Q: The target is a putative bacterial endonuclease containing a URI domain: MWYVYILRSVDFPDQEYTGSTADLKQRFAAHNAGKSTHTAKFAPWDLLWYCAFPDKHKALEFETYLKSHSGRAFASKRLVQPKLDPGSPASRQIDSE

The starting binder is: PSEKETEEGFARIIEIGMKYQNEGLSDKEKKEKIAELEKIGKRFKKNSPLVALVDATVHAIKNNEPLMKGPPPQ

This is the structural model for those sequences.
Amino acid sequence: MWYVYILRSVDFPDQEYTGSTADLKQRFAAHNAGKSTHTAKFAPWDLLWYCAFPDKHKALEFETYLKSHSGRAFASKRLVQPKLDPGSPASRQIDSE
Amino acid sequence: PSEKETEEGFARIIEIGMKYQNEGLSDKEKKEKIAELEKIGKRFKKNSPLVALVDATVHAIKNNEPLMKGPPPQ
Repeated sequence: MWYVYILRSVDFPDQEYTGSTADLKQRFAAHNAGKSTHTAKFAPWDLLWYCAFPDKHKALEFETYLKSHSGRAFASKRLVQPKLDPGSPASRQIDSE
Repeated sequence: PSEKETEEGFARIIEIGMKYQNEGLSDKEKKEKIAELEKIGKRFKKNSPLVALVDATVHAIKNNEPLMKGPPPQ
């Protein structure tokens, strides 16, 4: 079983990461332990979404899609919770330049 | 298929998968949703990421297996 997953940084909610793995538990723990150079900078991470694929090749194709412009737009709209509601006083949209 | 048809296809697959995962499907609903998923997939190339998601969703429903953790409720 192969998993495609989306993380969001707890401390930097504008930072999301998409990956794939055969062992989601171990991989997620490794991201939070700072064992990946791509994700260590923004640890800790929340696991926002994942899907189990019985075929590795198809999981990798779906991961590639999610990393594309179209896939990121789709994921933002349909797969993950919005970072904050528009009326939230803690919204970070104004803080991004 | 157009970009709009592709996005609508993905959204429908996710909706079915999330209902399966969070609420379950009756035996009748499983047959109906599998047929719908396969119909959606037939509109796309075999190597499309949409077909990959159809296949994963159909596999989970057929085998009563965990599929996904989904978005917050609408």

A: All structures and binding changes described here are computed predictions, not experimental observations.

Q: The first variant changes the binder from V to I at position 58 and L to A at position 67. V58 has no stable target contact, while loop residue L67 rests against target C51 and shares a backbone hydrogen bond with target A52. What happens?

A: Predicted affinity falls. I58 makes no stable contact either, and A67 keeps the backbone bond but loses C51. Alanine is probably too short to replace leucine's packing, though the edits are not separated.

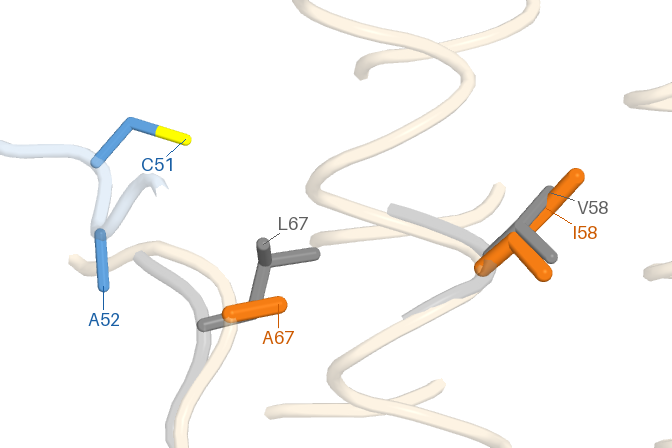
L to A at position 67 and V to I at position 58, with old side chains gray, new ones orange, and target C51 and A52 blue. The close-ups each come from a single predicted structure, whose polar contacts are dashed; the text counts only contacts that most of the models share.

Q: What about L to V at position 67 with M to W at position 68? Both original loop residues lie against target C51.

A: The calculation disfavors them. W68 reaches target W49 and C51, but V67 only grazes the target, the binder shifts, and its K69 loses a backbone bond to target Y50. The pair seems to disturb the loop's pairing with the target strand.

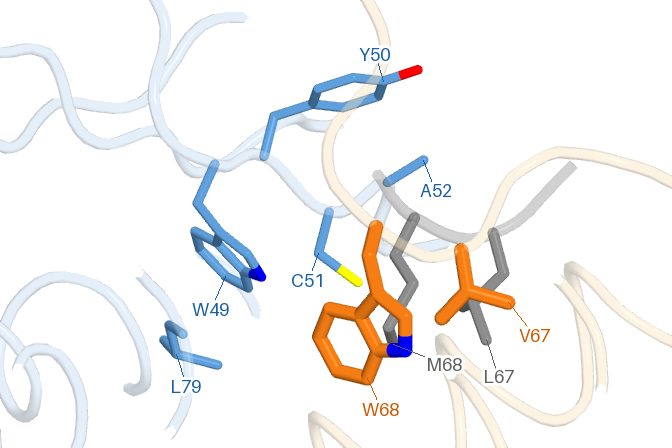
M to W at position 68 and L to V at position 67, near target W49, Y50 and C51.

Q: And F to N at position 10 with L to R at position 67? F10, in helix 1, nestles against target F62, Y65 and F74, and L67 covers target C51.

A: The predicted effect is strongly negative. N10 hydrogen-bonds to Y65 and touches F74 but loses F62, while R67 retains only the backbone bond. Reduced packing at both sites may add up.

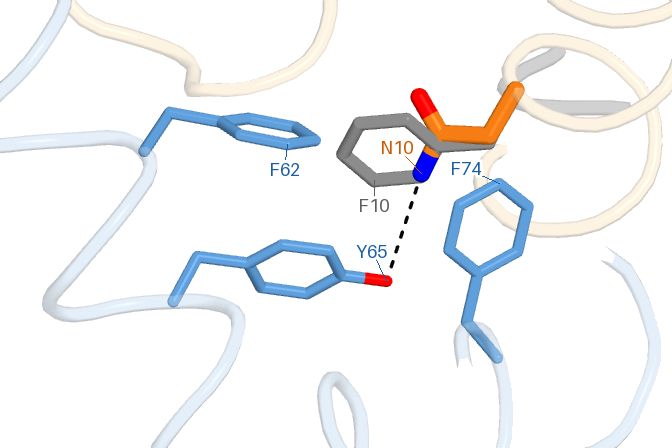
F to N at position 10, beside target F62, Y65 and F74.

Q: What if the only edit is L to D at position 67, against target C51?

A: Predicted affinity drops. D67 keeps the backbone bond to target A52 but gives up C51. This isolates the position and suggests that leucine's nonpolar side chain matters beyond the backbone pairing.

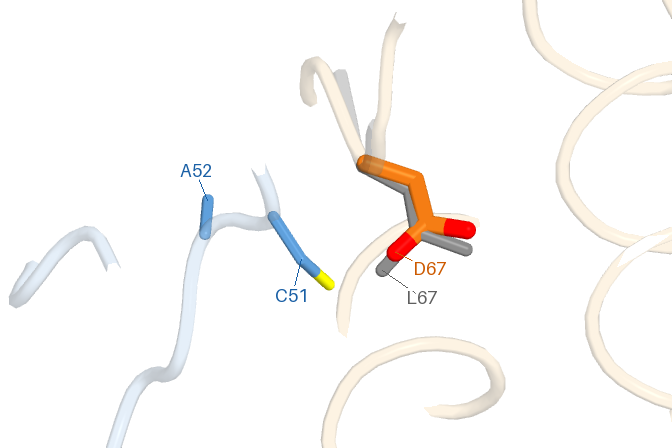
L to D at position 67, with target C51 and A52.

Q: Next is I to F at position 14 with G to F at position 70. I14, in helix 1, contacts target L79, and loop residue G70 skims target L48, W49 and L79.

A: This variant is disfavored by the calculation. F14 spreads across target W49, R78 and L79, and F70 also meets W49. The added contacts do not explain the loss.

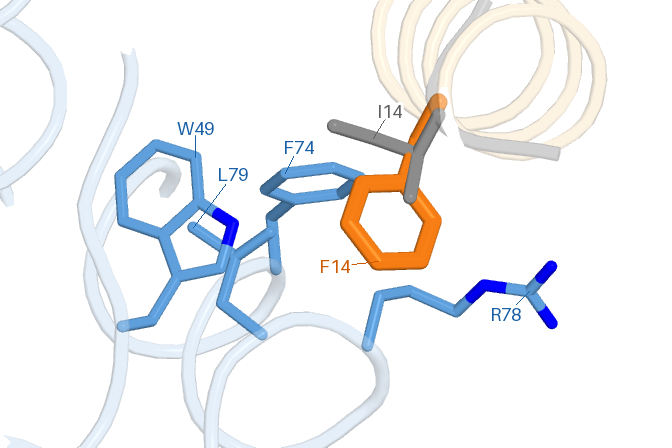
I to F at position 14, among target W49, F74, R78 and L79.

Q: How about M to Y at position 68 with K to E at position 69? M68 touches target C51, and K69 lies along target Y50, their backbones hydrogen-bonded.

A: Predicted affinity falls sharply. Y68 contacts target W49 and C51, but E69 hardly reaches Y50. Lost strand pairing is a plausible cause, and either edit could be responsible.

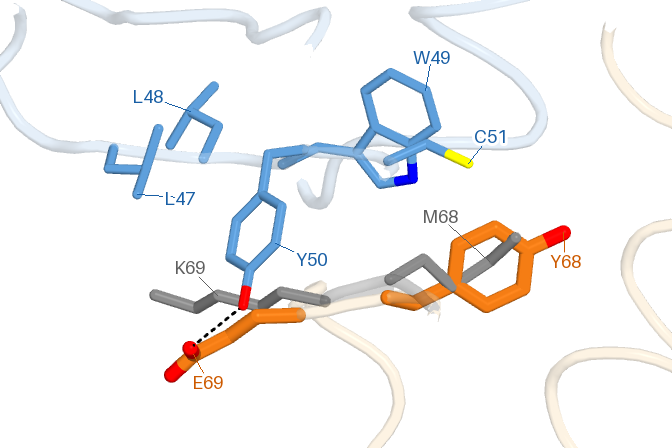
K to E at position 69 and M to Y at position 68, along target residues L47 to C51.

Q: What comes of E to Y at position 7 with G to S at position 70? E7, in helix 1, forms a salt bridge with target K77, and G70 brushes the area around target W49.

A: Predicted affinity rises, and this variant replaces the starting design as the incumbent. Y7 lies against target F74 and R78, while S70 has no consistent contact. A ring may suit this patch better than the salt bridge does, though serine could contribute.

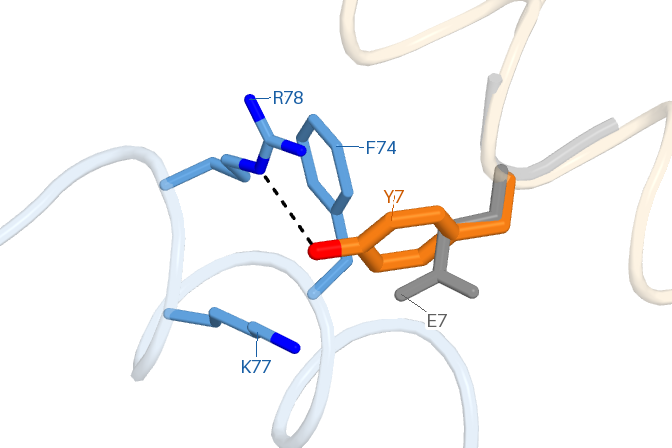
E to Y at position 7, near target F74, K77 and R78.

Q: Now take A to I at position 56 with Q to T at position 74. A56, in helix 3, sits against target F53, and the binder's terminal Q74 has no lasting contact.

A: The calculation heavily disfavors the pair. No reliable bound arrangement emerges, so new contacts cannot be described. Isoleucine may be too bulky beside F53, but that edit is not isolated.

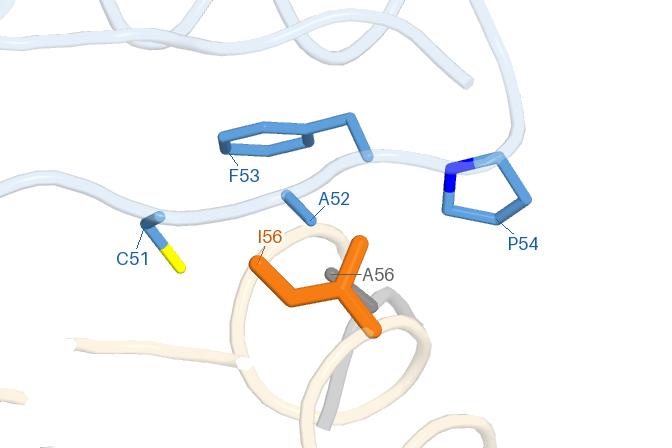
A to I at position 56, with target C51, A52, F53 and P54.

Q: And M to R at position 18, where the helix 1 methionine just grazes target W49?

A: The predicted effect is positive, so the incumbent takes on R18. It hydrogen-bonds to the backbone of target R78 and L79. Arginine's long reach and donor groups probably suit the exposed carbonyls at the end of that target helix.

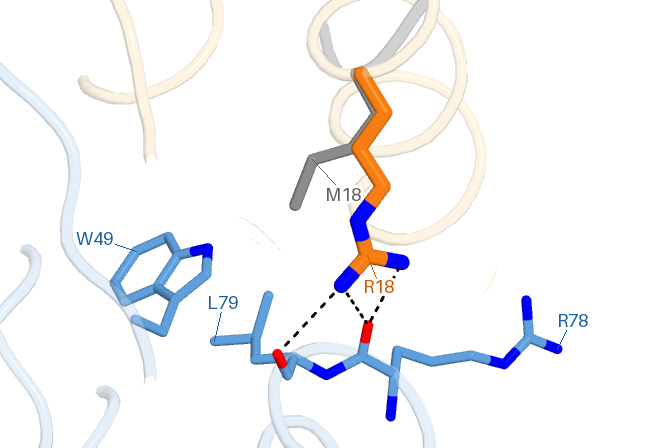
M to R at position 18, beside target W49, R78 and L79.

Q: What about Y to E at position 7 with P to W at position 71? Y7 contacts target F74 and R78, here also hydrogen-bonding to R78, and loop residue P71 now only skims target L48.

A: Predicted affinity falls. E7 regains its salt bridge with target K77, and W71 covers target V80, Q81 and P82, hydrogen-bonding to Q81. Those gains may not repay the loss of tyrosine, or tryptophan may carry its own cost.

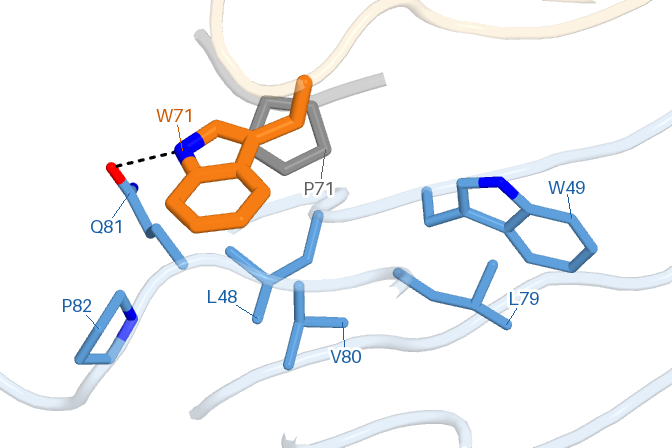
P to W at position 71, near target L48, V80, Q81 and P82.

Q: How does L to I at position 53 fare? This helix 3 leucine leans on target F53 and F62.

A: Its predicted effect is negative. I53 keeps those partners and adds target C51, so the contacts offer no explanation. Isoleucine's branching near the backbone may fit the helix less well.

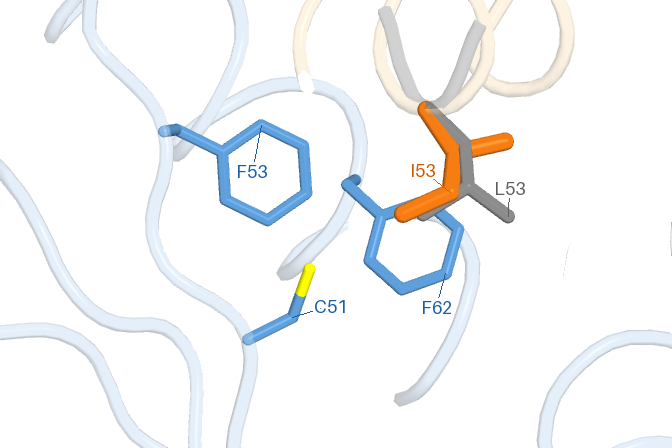
L to I at position 53, with target C51, F53 and F62.

Q: Consider S to K at position 48 with P to K at position 72. S48, in helix 3, lightly touches target E61, as loop residue P72 does target Q81.

A: The calculation favors this pair, and both join the incumbent. Binder K48 and P49 settle against E61, and K72 makes a backbone hydrogen bond to Q81, although binder E3 loses a hydrogen bond to target S70. Positive charge near E61 and a better anchored tail could each help.

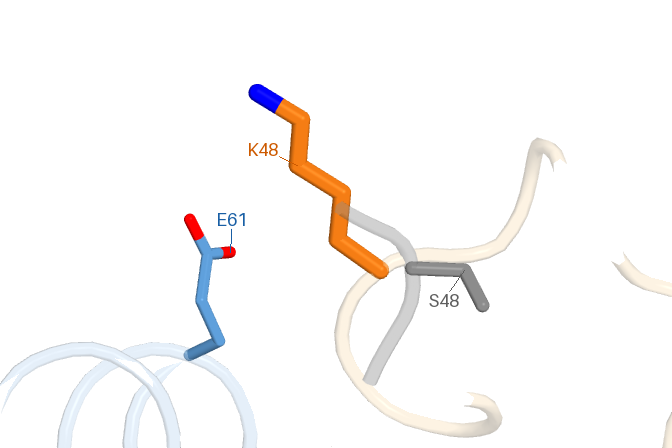
S to K at position 48, beside target E61.

Q: What follows from R to L at position 18? The incumbent's arginine hydrogen-bonds to the backbone of target R78.

A: Predicted affinity goes down. L18 finds no stable partner, supporting the idea that this position needs reach and hydrogen bonding more than a nonpolar surface.

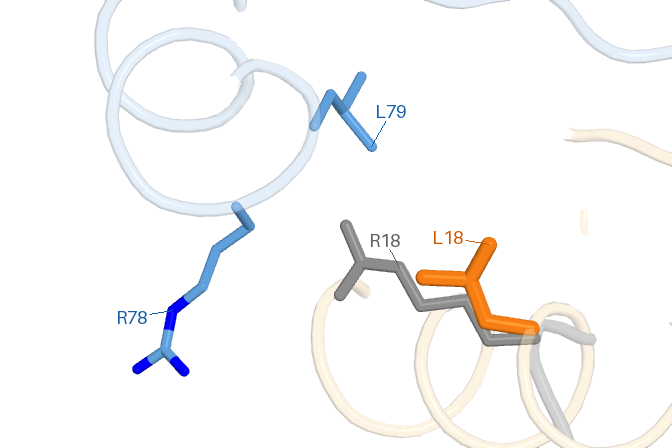
R to L at position 18, near target R78 and L79.

Q: And D to E at position 55? The helix 3 aspartate lies against target K58 and forms a salt bridge with it.

A: Predicted affinity is essentially unchanged, and the incumbent keeps D55. E55 loses the packing but preserves the salt bridge, so charge seems to matter more than length.

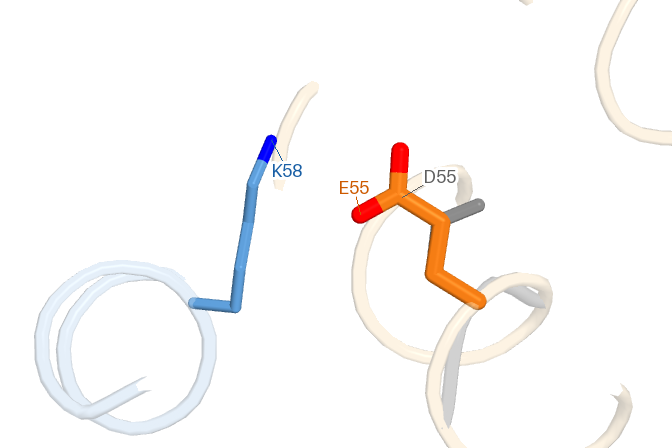
D to E at position 55, with target K58.

Q: What about H to E at position 59 with S to M at position 70? H59, in helix 3, rests on target P54, and binder S70 now hydrogen-bonds to target W49.

A: Together they have a negative predicted effect. E59 scarcely meets P54, while M70 trades the hydrogen bond for packing against target W49 and L79. Either lost interaction could account for it.

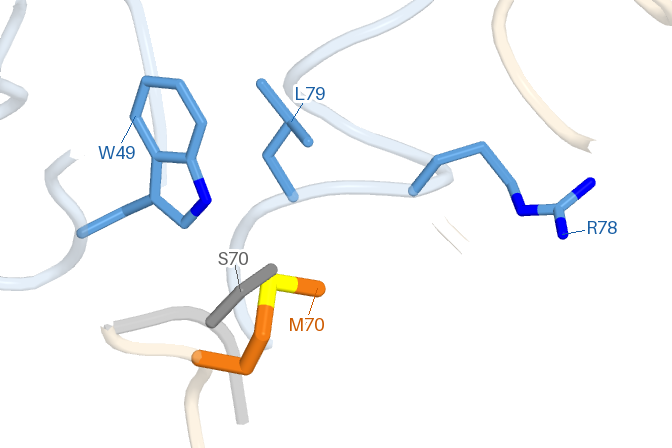
S to M at position 70, among target W49, R78 and L79.

Q: How does F to R at position 10 compare, given phenylalanine's contacts with target F62, Y65 and F74?

A: The predicted effect is about neutral, and F10 stays. R10 loses F62 but lies along Y65 and F74 and hydrogen-bonds to Y65. Its long side chain apparently substitutes for much of the ring's packing.

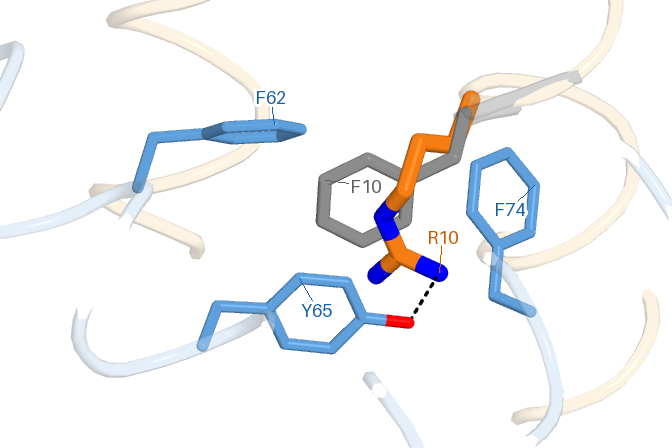
F to R at position 10, beside target F62, Y65 and F74.

Q: Which design is best overall?

A: It is the incumbent carrying E to Y at position 7, M to R at position 18, S to K at position 48, G to S at position 70 and P to K at position 72. Its predicted affinity is far above the starting design's, and its interface is modelled with confidence.

Its sequence is: PSEKETYEGFARIIEIGRKYQNEGLSDKEKKEKIAELEKIGKRFKKNKPLVALVDATVHAIKNNEPLMKSPKPQ

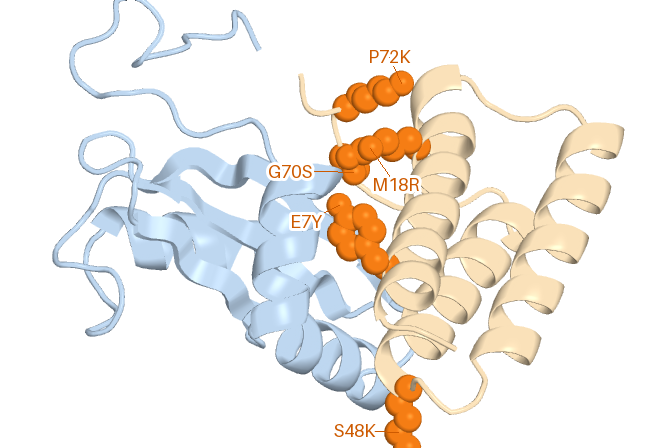
The whole final complex, with the target pale blue, the binder pale orange and side chains that differ from the start as orange spheres.

Q: What does this target want from a binder?

A: In helix 1, the predictions favor substantial side chains at positions 7, 10 and 14, covering target F62, Y65, F74, R78 and L79. Position 10 accepts phenylalanine or arginine. At 18, arginine reaching the target backbone is preferred over methionine or leucine.

In helix 3, they favor leucine over isoleucine at 53 and accept either acidic residue at 55, opposite target K58. The best design also has P49 against target F62 and Y65. Lysine at 48 near target E61, a small residue at 56 and histidine at 59 are supported only by paired edits, as are binder Y7, S70 and K72.

In the loop, they favor leucine at 67 against target C51, with the backbones of 67 and 69 bonded to target A52 and Y50. They argue against short or charged replacements at 67 and against disturbing that pairing. Extra bulk is no shortcut: every variant placing an aromatic residue at 14, 68, 70 or 71 gains contacts yet loses predicted affinity.